The surface this binder covers, on a YlbF family regulator, is mostly helical: a patch of aliphatic and aromatic side chains bordered by charged and polar ones. The binder is a 90-residue minibinder that meets it mainly through its first helix.

Target: MTRMIEMAKDLGKALAQTDEYQVLKRTVSNAEGDQEMQELRVELEALEAKIQDALKDGSEPETSLKESYEKAVGQLQSNPTYQRLVSAQANFDKVLLKINRTIQEGISEGAESRIILP

Starting binder: SYRRFYLRRRARTIANELPLNGDEGRLLELKSLARRAFRAYARGASKEEILSAIRRFIEENRDNPKIVELAEIVYAYFKMKYEEAEEAAQ

Structure prediction before any mutation:
Amino acid sequence: MTRMIEMAKDLGKALAQTDEYQVLKRTVSNAEGDQEMQELRVELEALEAKIQDALKDGSEPETSLKESYEKAVGQLQSNPTYQRLVSAQANFDKVLLKINRTIQEGISEGAESRIILP
Amino acid sequence: SYRRFYLRRRARTIANELPLNGDEGRLLELKSLARRAFRAYARGASKEEILSAIRRFIEENRDNPKIVELAEIVYAYFKMKYEEAEEAAQ
Repeated sequence: MTRMIEMAKDLGKALAQTDEYQVLKRTVSNAEGDQEMQELRVELEALEAKIQDALKDGSEPETSLKESYEKAVGQLQSNPTYQRLVSAQANFDKVLLKINRTIQEGISEGAESRIILP
Repeated sequence: SYRRFYLRRRARTIANELPLNGDEGRLLELKSLARRAFRAYARGASKEEILSAIRRFIEENRDNPKIVELAEIVYAYFKMKYEEAEEAAQ
């Protein structure tokens, strides 16, 4: 267990060194500093709270609320800083997917190594 | 429709942006579950694989209404995704 934990930590350190992680880290920082994105985030959170309240009461959200929400989502999706963040997240997720596949391969190979030779 | 955008945004926020404050244990587990569900969906996992995993998490956490509420959003999102795919295949 201790050795396995140390290997996992070393894997995390290697992941932090990938170009994909470094780009993700930078795009997250840029998003935090983008005033338009932060204003849209606050607006979306407020609209989502109202939508959630209506749904919890069994009510359909008012048409004006639905329209305001769709408009704010469109504005966010058109923001270049947001687009770069989404792309960076997708690229790093691909790295993690490769790691998960490699772990599965390692499990399969480890099971085979229990075969006694010669 | 607004519901599709709402569920996608809420589920993505839970997976990627859920804050870690004094309630870290169960929130960390939920965030991890949501991220795994998105990755499993992208690799073609079945409806049963994803929805049953989320349902089990909800059952294990039924004593925490906040966690259940958030987990139900993730469940609703993937349920919607599979139903859309089933309709397109007809």

All structures and binding changes here are computed predictions, not experimental observations. Each variant makes changes to the template, meaning the best binder so far, and is compared with it.

Binder R43, in helix 2, has no lasting contact with the target. Is R43M affinity-enhancing, affinity-reducing or affinity-neutral?

Prediction: Affinity-enhancing. M43 rests against target N100 and Q104, so an uncharged, flexible side chain seems to give helix 2 a useful foothold. R43M enters the template.

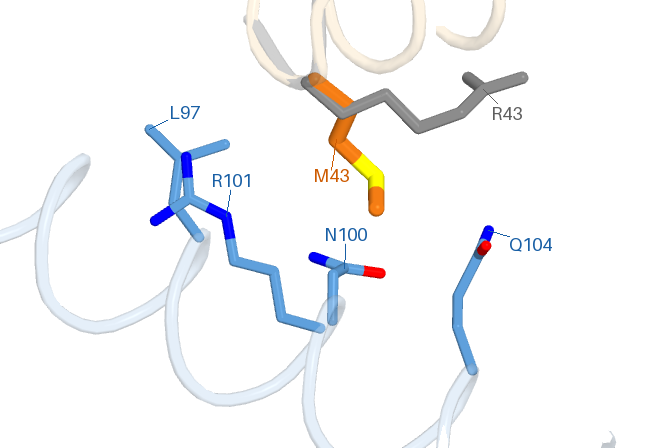
R43M near target L97, N100, R101 and Q104, with the old binder laid onto the new pose; the old side chain is gray, the new one orange and target residues blue. These views use one predicted model apiece and draw its polar contacts as dashes; the text counts only contacts that most of the models share.

In helix 1, F5 touches target V73, R9 touches target L44 and forms a salt bridge with E48, and R10 meets target E48 and hydrogen-bonds to Q52. M43 lies on target N100 and Q104. Is F5L+R9Y+R10M+M43E likely to strengthen binding?

Prediction: No, it probably weakens it greatly. The variant has no reliable placement. Removing both arginines beside acidic target E48 may contribute, but no single change can be blamed.

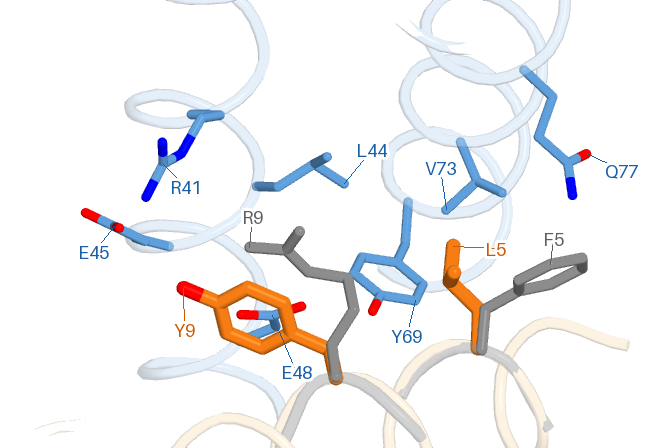
R9Y and F5L laid onto the template's pose, near target L44, E48, Y69 and V73.

Binder Y6 sits among target E48, I51, L55 and Y69. Along the same helix, R9 meets target L44 and E48, and E17 grazes target R41. Does Y6T+R9F+E17R bind less or more avidly than the template?

Prediction: Far less avidly, with no dependable bound structure. Losing the ring at 6 together with the salt bridge at 9 is a plausible cause.

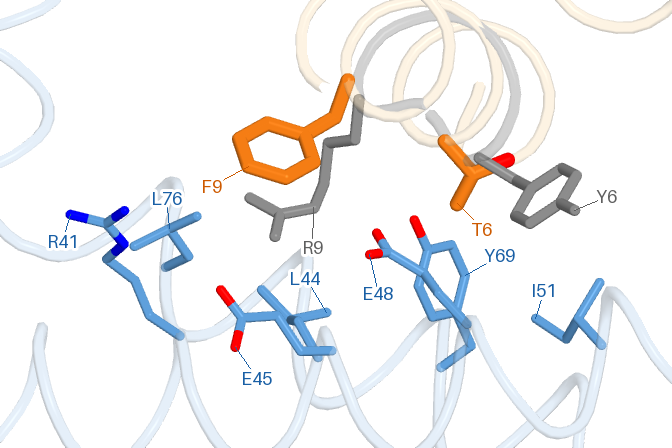
R9F and Y6T laid onto the template's pose, near target L44, E48, I51 and Y69.

Does Y6R alone, replacing the ring that lies against target E48, I51, L55 and Y69, undermine what the template does well?

Prediction: Yes, severely, and the binder's position becomes uncertain. Arginine could in principle pair with target E48, but its charge probably suits the otherwise hydrophobic patch poorly.

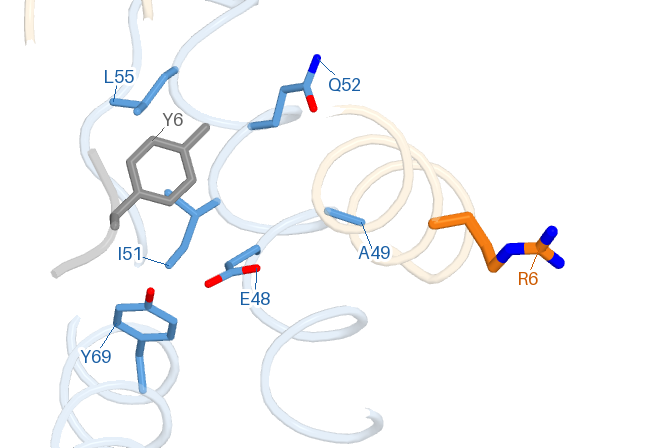
Y6R laid onto the template's pose, near target E48, I51, L55 and Y69.

Binder F5 touches target V73, Y6 occupies the patch around target I51, and M43 meets target N100 and Q104. Is the binder worse after F5M+Y6F+M43L?

Prediction: No, it binds about the same, and the template stays. M5 adds target E70, and F6 keeps the tyrosine's partners while adding target Q52. L43 has no stable contact, R9 stops packing against target E48, and R10 loses its hydrogen bond. Gains and losses may cancel.

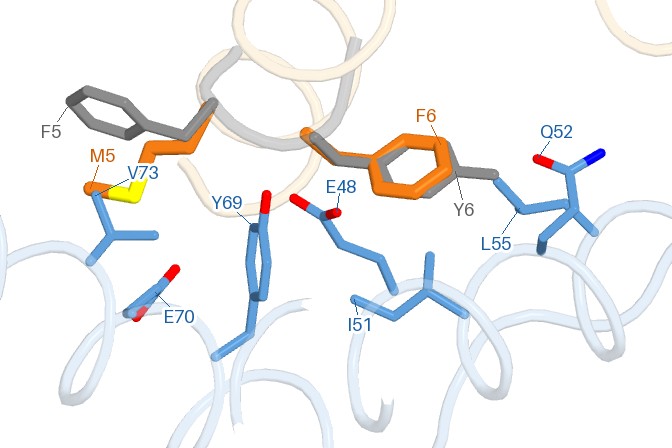
Y6F and F5M beside target E48, I51, Q52, L55, Y69, E70 and V73.

Binder R10 leans on target E48 and hydrogen-bonds to Q52. Does R10A enhance affinity, reduce it or leave it alone?

Prediction: It reduces affinity. A10 holds no contact, although Y2 now packs against target E60 and Y6 against target Q52. Alanine is probably too short to replace what arginine supplies.

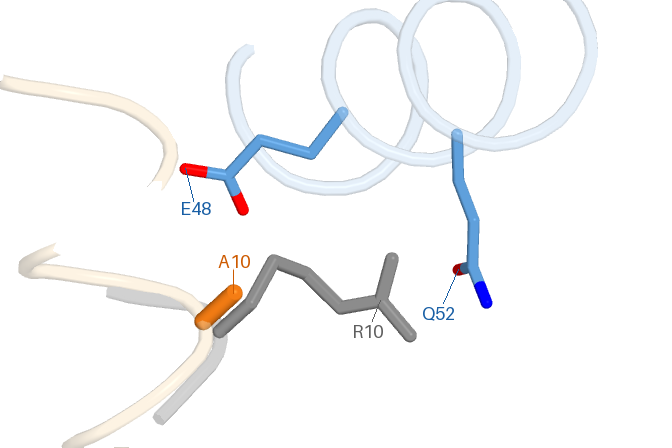
R10A beside target E48 and Q52.

With Y6 on the patch around target I51 and R10 on target E48 and Q52, is Y6F+R10M likely to strengthen binding?

Prediction: No, it probably weakens it sharply, and no trustworthy pose emerges. Y6F was tolerated alongside other changes, so the loss of arginine's charge and hydrogen bond may be what hurts this template.

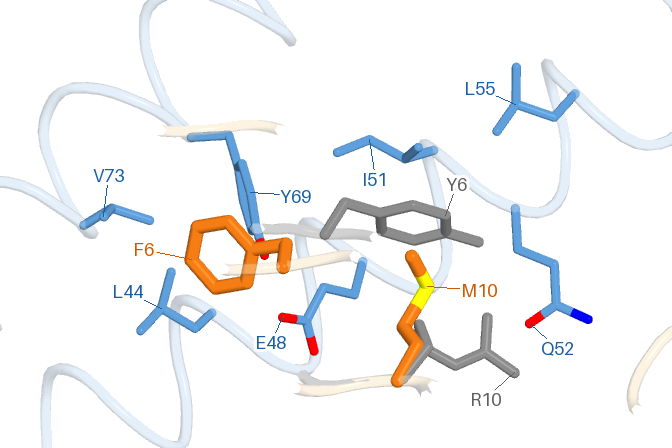
Y6F and R10M laid onto the template's pose, near target E48, I51, Q52 and L55.

Binder S1, just before helix 1, brushes target E70. Y2 lies against target I51, P61, K66 and E70, with a hydrogen bond to target E60 and a backbone one to E70. Does S1H+Y2H bind less or more avidly?

Prediction: Much less avidly. The complex cannot be modelled with confidence. Histidine, smaller and more polar than tyrosine, may cover this site poorly, though the two changes are not separated.

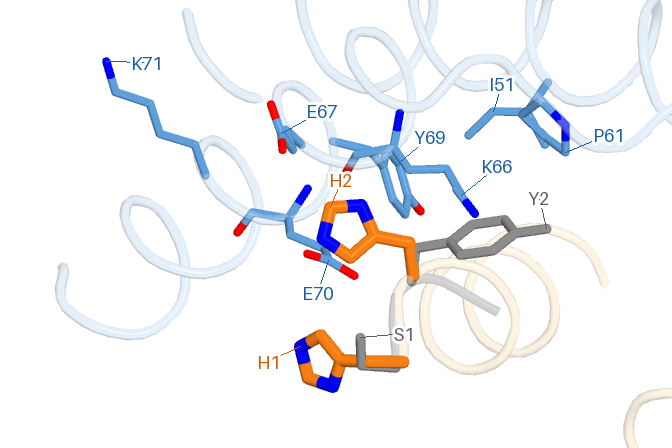
Y2H and S1H laid onto the template's pose, near target I51, P61, K66 and E70.

Binder Y2 occupies that same site, R39 in helix 2 touches target N100, and K79 in helix 4 has no regular partner on the target. Does Y2W+R39M+K79E undermine the template?

Prediction: No, it builds on it. W2 gives up the hydrogen bond to target E60 but keeps the other contacts, M39 reaches target L96 and L97 as well as N100, and E79 stays off the interface. A broader ring and extra hydrophobic contact could each help. All three changes are carried forward.

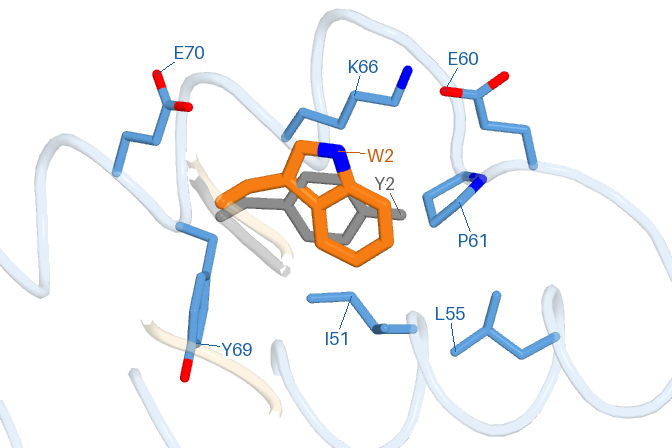
Y2W among target I51, E60, P61, K66 and E70.

Binder F5 now touches target V73 and Q77, while E69 in helix 4 touches and hydrogen-bonds to target Q52. Is the binder worse after F5N+E69L?

Prediction: No, it binds better. N5 stays on target V73 and hydrogen-bonds to E70, and L69 still meets target Q52, though R9 loses its packing against target E48. The gain may come from the new hydrogen bond or from removing a charge at 69. Both changes join the template.

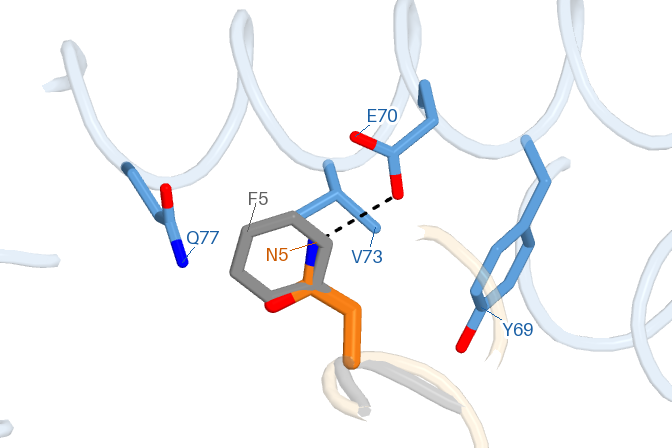
F5N beside target Y69, E70, V73 and Q77.

Binder W2 and Y6 both press on target I51 and its surroundings, and R9 meets target L44 and E48. How would you categorise W2L+Y6Q+R9F: affinity-enhancing, affinity-reducing or affinity-neutral?

Prediction: Strongly affinity-reducing, with no convincing placement. Both rings and the salt bridge go at once, probably stripping helix 1 of much of its grip.

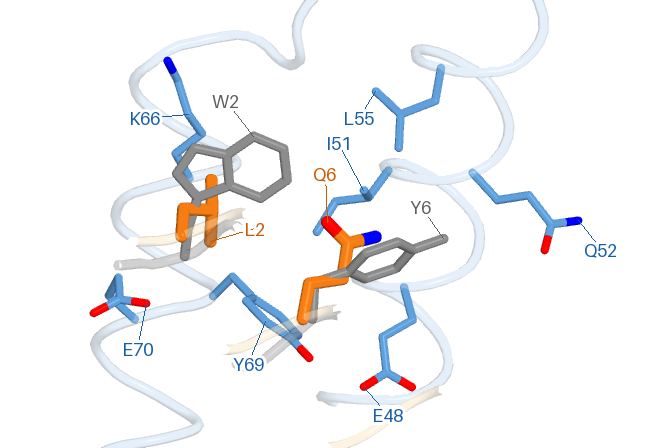
W2L and Y6Q laid onto the template's pose, near target I51, L55, K66 and Y69.

Binder R8, in helix 1, only skims target Q77, and L69 touches target Q52. Is R8E+L69F likely to strengthen binding?

Prediction: No, it is probably neutral, and neither change is kept. E8 has no persistent contact, while F69 spreads over target Q52, L55 and K56. The wider contact either adds little or is offset by R8E.

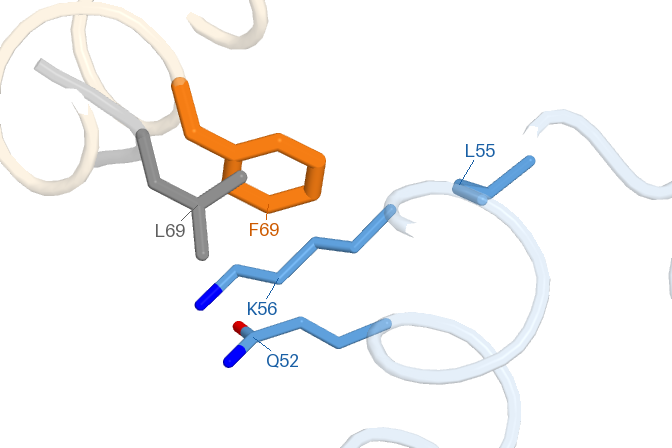
L69F beside target Q52, L55 and K56.

Binder Y6 sits by target I51, R9 pairs with target E48, M39 covers target L96, L97 and N100, and L69 meets target Q52. Would you expect Y6P+R9E+M39H+L69Q to bind less or more avidly?

Prediction: Far less avidly, and its pose is unresolved. Proline may distort helix 1 and E9 may repel target E48, but the effects cannot be disentangled.

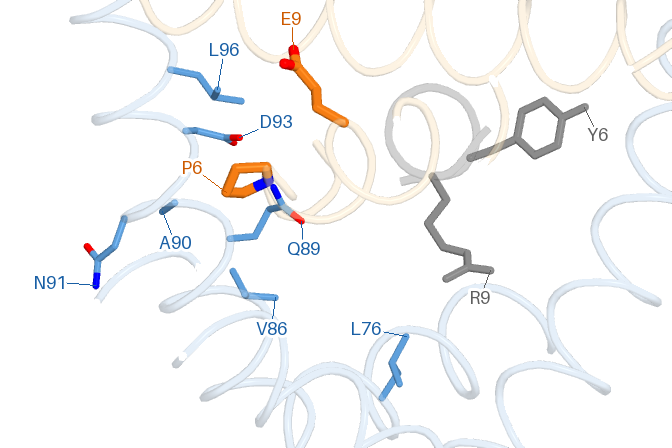
Y6P and R9E laid onto the template's pose, with target L76, V86, Q89, A90 and D93 drawn.

Binder L69 rests on target Q52. Does L69S undermine the template?

Prediction: No, it keeps pace, though it is not adopted. S69 scarcely reaches target Q52, which suggests that leucine's contact contributes little here.

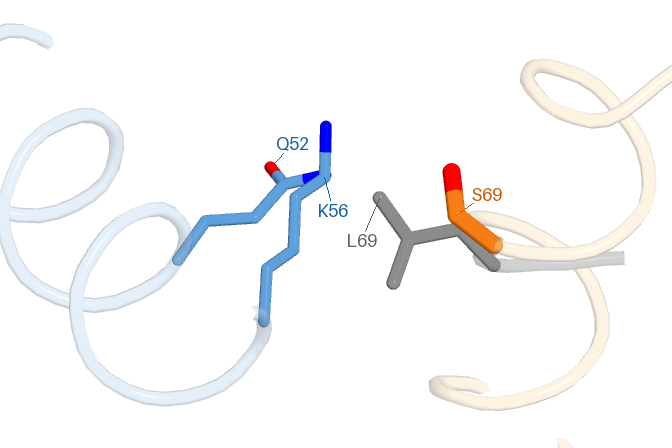
L69S beside target Q52 and K56.

Binder Y6 still lies against target E48, I51, L55 and Y69. Is the binder worse after Y6S?

Prediction: Yes, it binds far worse, with no credible pose. Serine keeps a hydroxyl but lacks the ring, so the ring's packing is probably what matters most.

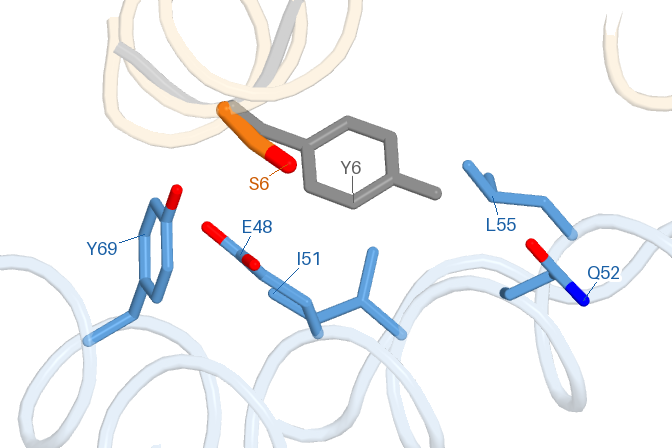
Y6S beside target E48, I51, Q52, L55 and Y69.

Binder Y6 holds that patch, L20 sits in a loop without lasting target contact, and L69 touches target Q52. Is Y6F+L20A+L69F affinity-enhancing, affinity-reducing or affinity-neutral?

Prediction: Affinity-reducing. F6 adds target Q52, F69 adds target L55 and K56, and R9 regains its packing against target E48. These contacts do not explain the decline; L20A might affect the binder's own fold.

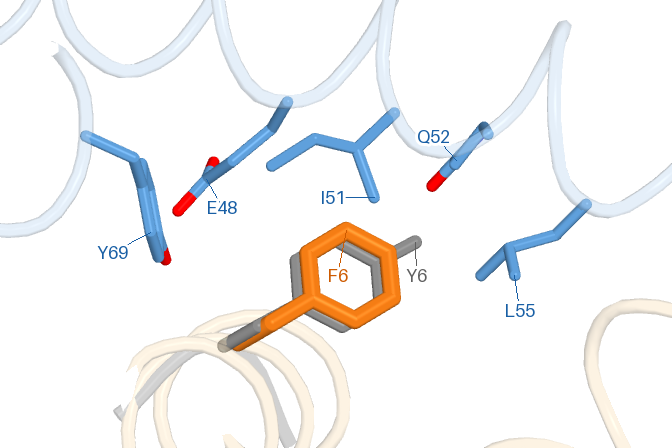
Y6F beside target E48, I51, Q52, L55 and Y69.

Binder Y6 lies by target I51 and L55, R10 meets target E48 and Q52, and M43 now spans target L97, N100, R101 and Q104. Is Y6W+R10K+M43T likely to strengthen binding?

Prediction: No, it probably weakens it greatly, leaving the bound arrangement in doubt. Tryptophan may be too bulky at 6, lysine may not reproduce arginine's hydrogen bonding, and threonine may be too short at 43.

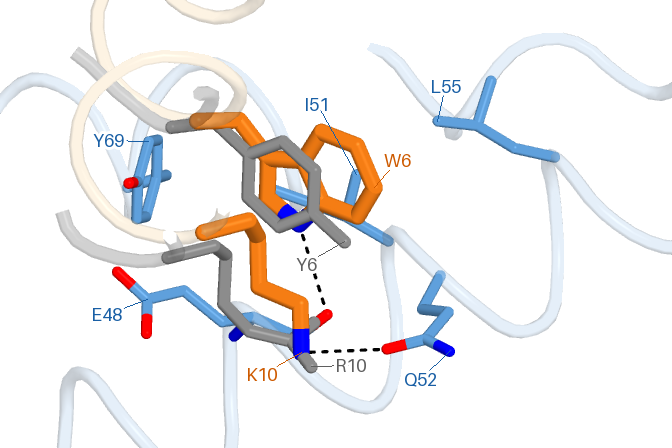
Y6W and R10K beside target E48, I51, Q52, L55 and Y69.

Binder Y6 and R10 share target E48, R10 and L69 share target Q52, and L28 in helix 2 has no settled target contact. Does Y6F+R10M+L28R+L69F bind less or more avidly than the template?

Prediction: More avidly, and all four changes are kept. F6 lies against target E48, I51, Q52, L55 and Y69, M10 against target E48 and Q52, and F69 against target Q52, L55 and K56. R28 stays off the interface.

Y6F+R10M fared far worse on an earlier template, so context evidently matters. F6, M10 and F69 may together form a nonpolar surface around target Q52, but an indirect effect of R28 or of the changes adopted in between is also possible.

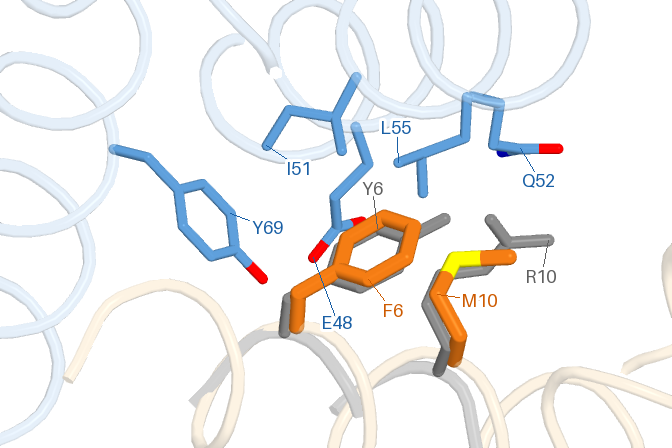
Y6F and R10M beside target E48, I51, Q52, L55 and Y69.

This variant is the best overall and is predicted to bind far better than the starting design. It carries Y2W+F5N+Y6F+R10M+L28R+R39M+R43M+E69F+K79E.

Final binder: SWRRNFLRRMARTIANELPLNGDEGRLRELKSLARRAFMAYAMGASKEEILSAIRRFIEENRDNPKIVFLAEIVYAYFEMKYEEAEEAAQ

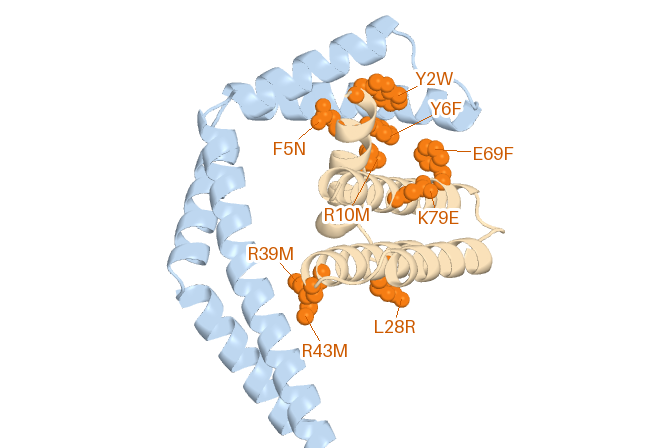
The whole final complex, with the target pale blue, the binder pale orange and side chains that differ from the start as orange spheres.

What does this target want from a binder?

The predictions favor an interface carried by helix 1, with a large aromatic at position 2 against target I51, P61, K66 and E70, and phenylalanine or tyrosine at 6 against target I51, L55 and Y69. Every template keeps R9 paired with target E48, and the final one also has a salt bridge from E17 to target R41. Position 10 favors a long side chain: arginine, or methionine in the final setting. Position 5 accepts asparagine beside target V73.

On helix 2, the predictions favor methionine at 43, against target L97, N100, R101 and Q104; it is the only gain traced to a single change. Methionine also fits at 39, by target N100. Binder position 69 is permissive, with phenylalanine covering more of the target but showing no benefit of its own.

The predictions argue against a small polar or positively charged residue at 6, and against alanine at 10. Histidine or leucine at 2, tryptophan or proline at 6, and replacements of R9 also call for caution, although their large predicted losses all come in combination with other changes.